# Fitting a helical minibinder to a Bacteroidota response regulator

A protein surface that mixes hydrophobic side chains with charged ones poses two problems at once: a binder has to cover the oily parts closely while leaving the charges with water or a suitable partner. The site on this target, a response regulator transcription factor from Bacteroidota, was such a surface. Every structure and binding effect described here was predicted by computation, not measured.

Target sequence, possibly one domain of the protein: MIKAILIDDEVHCLDTLGMLLSDYCPEVQIMEQCMSAKKGLDAIEKLSPELVFLDIEMPLMNGFELLEQFKSIPFSVIFTTSYDQYAIKAIRFSALDYLLKPIDPKELVTAVHKVEAHKTPPSAEQFQMLMDQIQHKEKGFTKIAVPTFEGFELIPIDQVLRCEADDNYSHLFLKNKNKVTACRTLKEMEEQLQDFSFFIRVHHSWIVNLNEVTKYVRGEGGYLMMSDGSSRSRKDALMKWF

Starting binder: SNLSPAERARLRQILLTKLMRQIFRLFDEIDALKENGGESPATQRAIREKRAQLAIAESGFEEAIAQ

The binder had two helices and 67 residues, so every residue numbered higher than that belongs to the target. At the start, helix 1 lay against target residues including I200, L210 and R234, while helix 2 covered V213 to Y216 and R218. Each mutant was made from the working design, meaning the best so far, and compared with it.

## 1. D28Y/E58W

D28Y/E58W scored far below the working design. Binder D28 in helix 1 had formed a salt bridge with target R234, while E58 in helix 2 had paired with R218 and hydrogen-bonded to Y216. The mutant could not be placed reliably, but trading both acids for bulky aromatics probably left those arginines without partners.

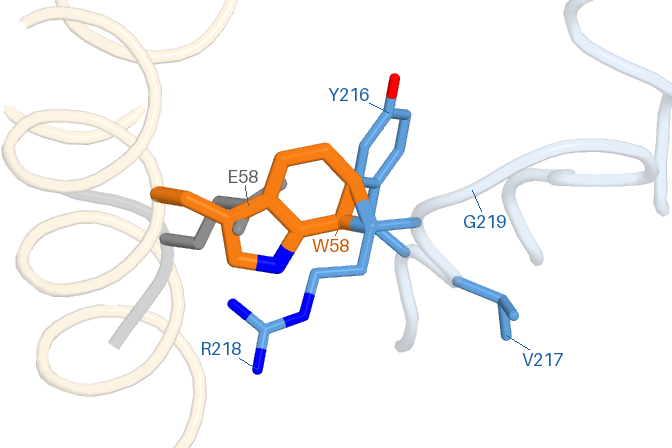
E58W beside target Y216, V217, R218 and G219, with the old side chain gray, the new one orange and target residues blue. These views use one predicted model apiece and draw its polar contacts as dashes; the text goes by what most predictions agree on, which may be fewer bonds.

## 2. R12Y/I65M

R12Y/I65M was predicted to weaken binding greatly. Binder R12 in helix 1 had only grazed target N211 and V213, whereas I65, late in helix 2, had rested on V213 through Y216. Flexible methionine may fit there less well than branched isoleucine, though the binding geometry was uncertain and either edit could have been responsible.

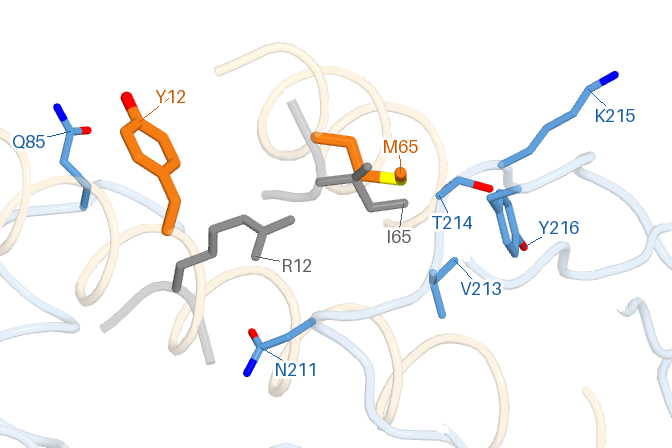
I65M and R12Y with target Q85, N211 and V213 through Y216.

## 3. Q13M/E62Y

The predicted effect of Q13M/E62Y was strongly negative. In helix 1, Q13 had lain against target F198 and N211; in helix 2, E62 had leaned on Y216 and formed a salt bridge with R218. No dependable pose emerged, but losing a polar amide and a negative charge plausibly spoiled the match.

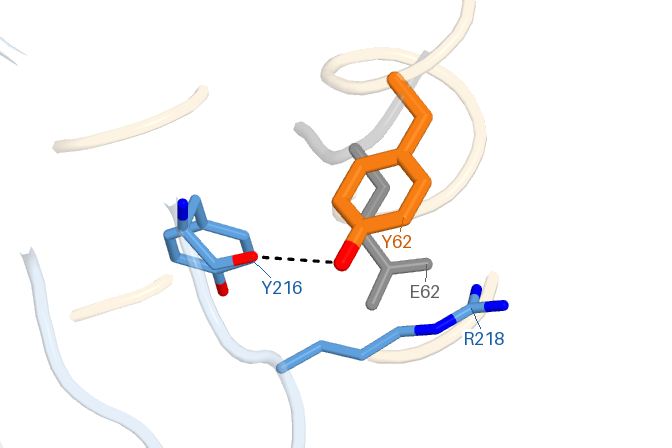
E62Y next to target Y216 and R218.

## 4. R12V/E62T

R12V/E62T scored below the working design. Short, neutral T62 lost the salt bridge to target R218 and only brushed Y216, while V12 made glancing contact with Y86. The binder shifted, gaining an R8 salt bridge to target D84 but losing the one from R25 to D104, along with L16's packing against L210. The gains apparently did not cover the losses.

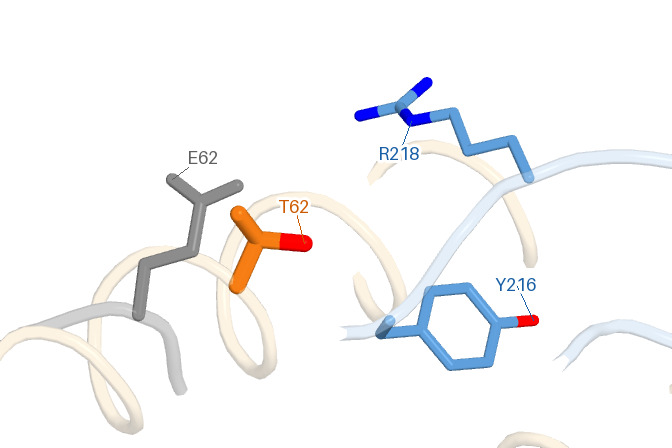
E62T with target Y216 and R218.

## 5. E62L/I65R

E62L/I65R was predicted to weaken binding. Leucine removed the binder's charge pairing at position 62, and arginine put a positive charge where isoleucine had packed against target K215 and its neighbors. Both changes seem ill suited to a positively charged stretch, although the new contacts could not be established.

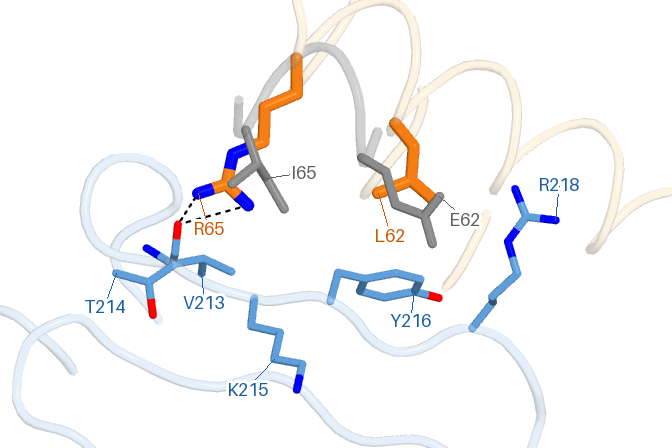
I65R and E62L along target V213 through Y216 and R218.

## 6. K18Q/M20K

For K18Q/M20K, the predicted effect was large and negative. In helix 1, K18 had made a salt bridge with target D97 and a hydrogen bond to the backbone of Y98, while M20 had nestled among I200, L210 and L224. The mutant had no trustworthy pose. Burying lysine in that oily patch would likely be costly, and removing K18's charge may have added to the penalty.

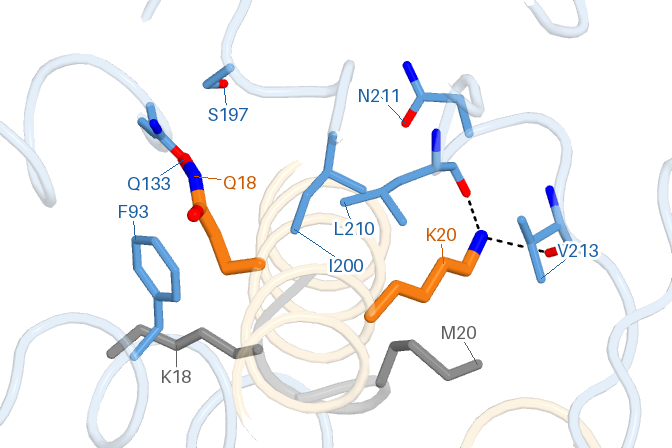
M20K and K18Q with target residues including S197, I200, L210 and V213.

## 7. L16V/S59Y

L16V/S59Y scored far below the working design. Binder L16 in helix 1 had packed against target L210, and S59 in helix 2 had hydrogen-bonded to R218. Valine may have matched L210 less well, and tyrosine may have been too large for serine's place, but no reliable arrangement was available to check either idea.

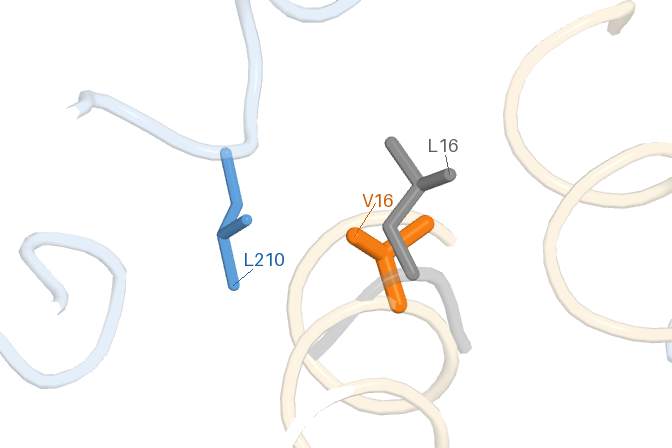
L16V beside target L210.

## 8. L19I/E62D

Binding was predicted to weaken sharply with L19I/E62D. Binder L19 in helix 1 had touched target L100, and isoleucine changed its branching. Aspartate kept the charge of E62 but shortened its reach toward target R218. The pose was unresolved, yet the result suggested that shape mattered even when chemical class was preserved.

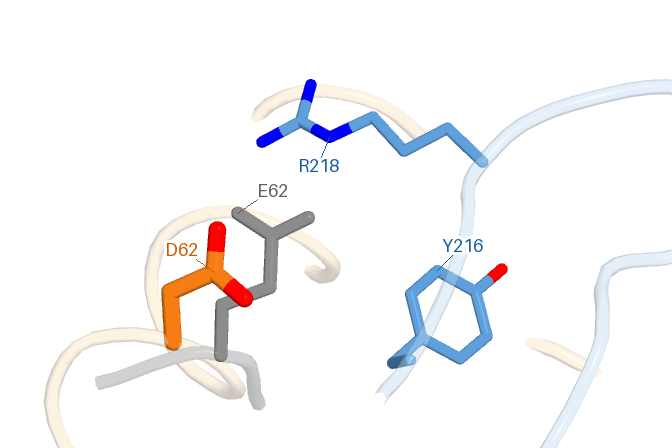
E62D, laid onto the working design's pose, with target Y216 and R218.

## 9. L16R/Q53M

L16R/Q53M had a negative predicted effect. Binder R16 exchanged leucine's packing against target L210 for a hydrogen bond to N211, while position 53 in helix 2 had no lasting contact before or after. The binder moved, losing the salt bridges from its R25 and D28 to target D104 and R234, and F27's contact with G221. A polar bond seemed a poor substitute for leucine's fit.

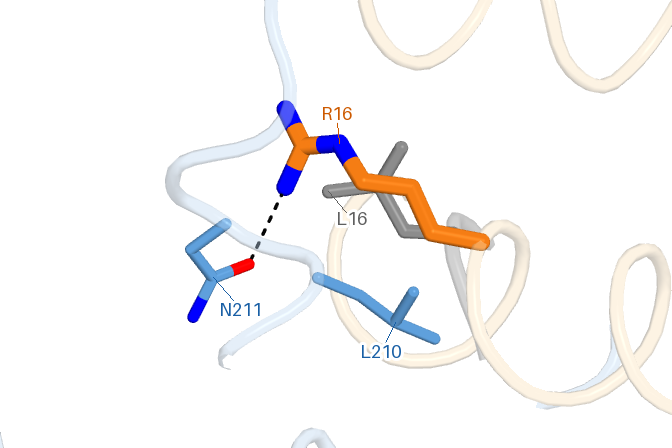
L16R near target L210 and N211.

## 10. L15M/E62W

L15M/E62W was predicted to weaken binding severely. Binder L15 in helix 1 had sat against target Y83 and L100. Methionine kept that position hydrophobic, whereas tryptophan could not reproduce E62's salt bridge to target R218. The lost charge was a plausible cause, but the mutant's placement was uncertain and L15M could not be excluded.

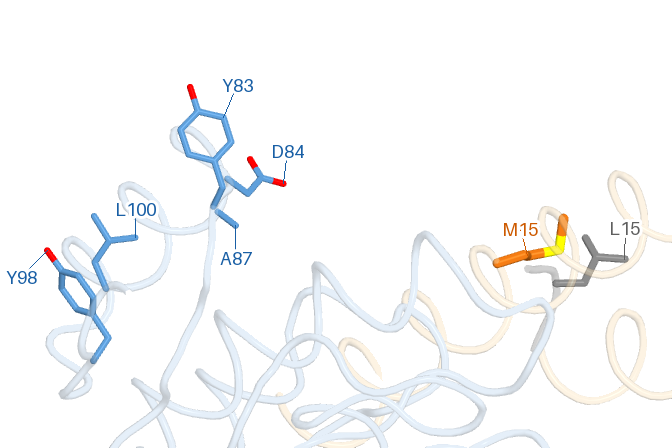
L15M among target Y83, D84, A87, Y98 and L100.

## 11. R10H/E63M

R10H/E63M scored about level with the working design and was not kept. Binder R10 in helix 1 had merely skimmed target E138, and H10 held no steady contact; neither did either residue at position 63 in helix 2. The pose shifted, adding a hydrogen bond from binder R12 to the backbone of target N211 and packing between F24 and I200, without evident net benefit.

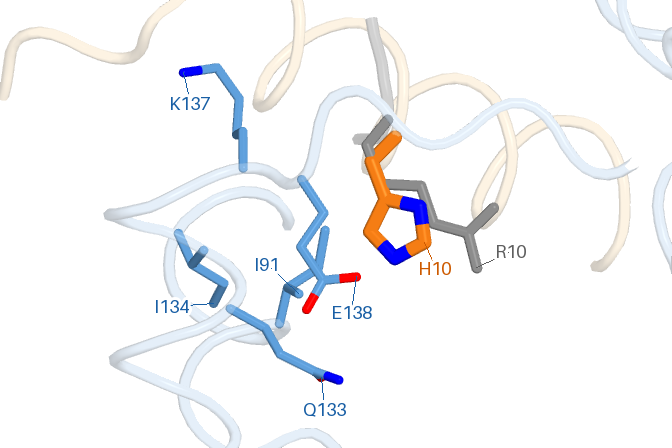
R10H with target I91, Q133, I134, K137 and E138.

## 12. Q13Y/L16M

The predicted effect of Q13Y/L16M was negative. These helix 1 neighbors had together covered target F198, L210 and N211. A bulky ring and an unbranched chain may have fitted that surface less well than glutamine and leucine, though the model gave no firm view of their contacts.

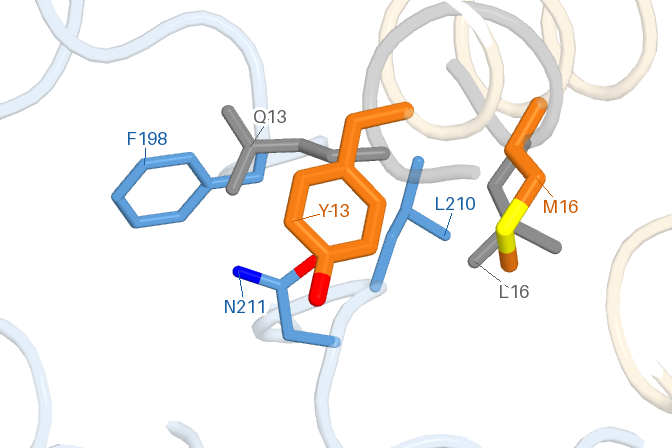
Q13Y and L16M beside target F198, L210 and N211.

## 13. A6L/Q22T

A6L/Q22T left predicted binding essentially unchanged, so the starting sequence remained the working design. In helix 1, A6 had scarcely reached target E138, and Q22 had just brushed P102, D104 and E107. Neither replacement engaged the target consistently, as might be expected at the fringe of an interface.

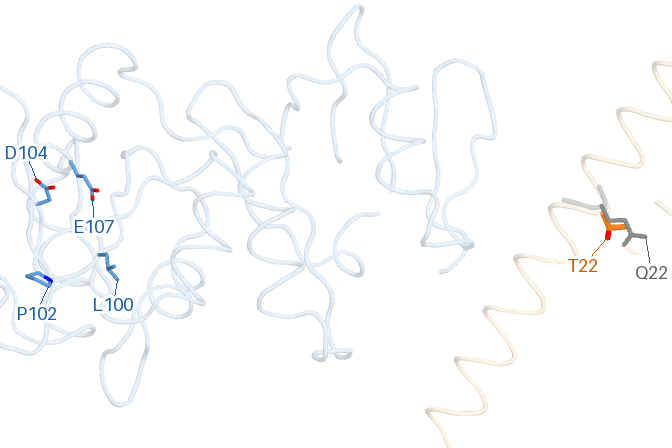
Q22T with target L100, P102, D104 and E107.

## 14. I14R/F24L

I14R/F24L scored above the working design, and both helix 1 edits were carried forward. I14 had grazed target I91 and Y98, while R14 made no stable contact. L24 retained phenylalanine's packing against target V202 and R234. As the binder shifted, its M20 reached V202 and its R25 lost the salt bridge to D104. The smaller leucine may have let the helix settle onto the hydrophobic patch, but neither edit was tested alone.

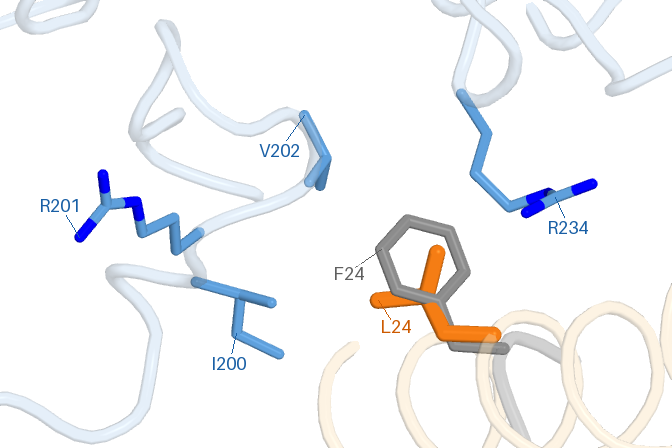
F24L against target I200, R201, V202 and R234.

## 15. T17V/Q67M

T17V/Q67M was predicted to strengthen binding, and both edits joined the working design. In helix 1, T17 had packed only against target S197, whereas V17 also reached F198 and L210 in a shifted pose. Valine replaces threonine's hydroxyl with a methyl, which plausibly suited those nonpolar neighbors. The binder's terminal Q67 had already lost its initial hydrogen bond to target Y83, and M67 likewise found no steady partner. The contacts pointed toward V17, although its contribution was not isolated.

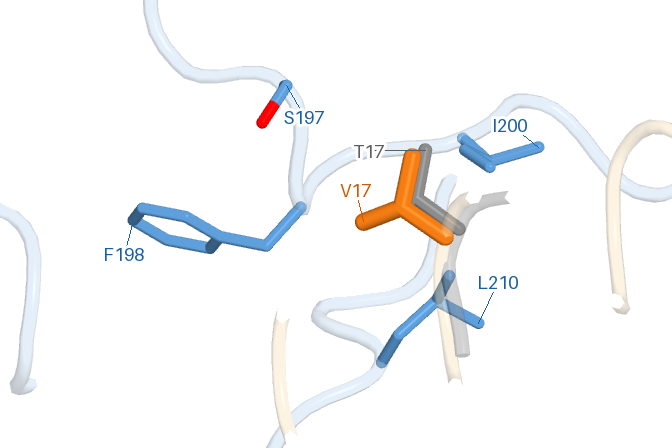
T17V among target S197, F198, I200 and L210.

## What this target wants from a binder

The best design carried I14R/T17V/F24L/Q67M. It scored far above the start, and its interface was predicted with confidence.

Final binder: SNLSPAERARLRQRLLVKLMRQILRLFDEIDALKENGGESPATQRAIREKRAQLAIAESGFEEAIAM

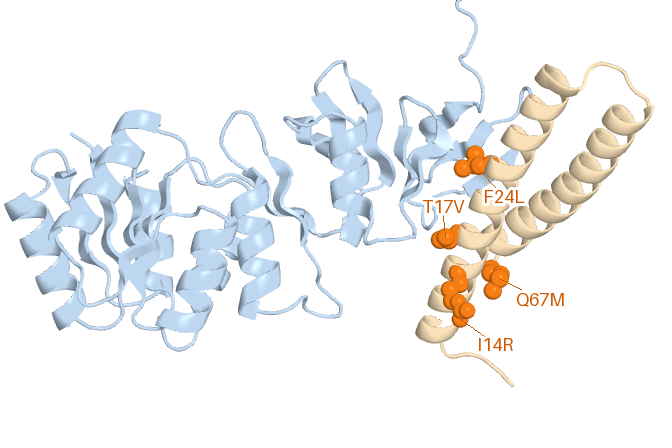
The whole final complex, with the target pale blue, the binder pale orange and side chains that differ from the start as orange spheres.

On helix 1, the predictions favored a hydrophobic face of moderately sized side chains. Binder M20 lay at its center, against target I200, V202, L210, Y216 and L224, with L16 and V17 also covering L210. Polar Q13 hydrogen-bonded to target N211 at the edge, while R21 and F27 packed against I200 and R234, respectively. Leucine at position 24 was favored in combination with R14, though neither was among the final design's main contacts.

On helix 2, they favored glutamates at 58 and 62 facing target Y216 and R218, aromatic F61 against V213, Y216 and L224, and branched I65 along V213 to Y216.

Because all edits came in pairs, the cautions are inferences. The predictions argued against placing positive charge at binder positions 16, 20 or 65, or exchanging the interface acids for aromatics. Every mutant that replaced Q13, L16, E62 or I65 scored lower, even when the substitution looked conservative.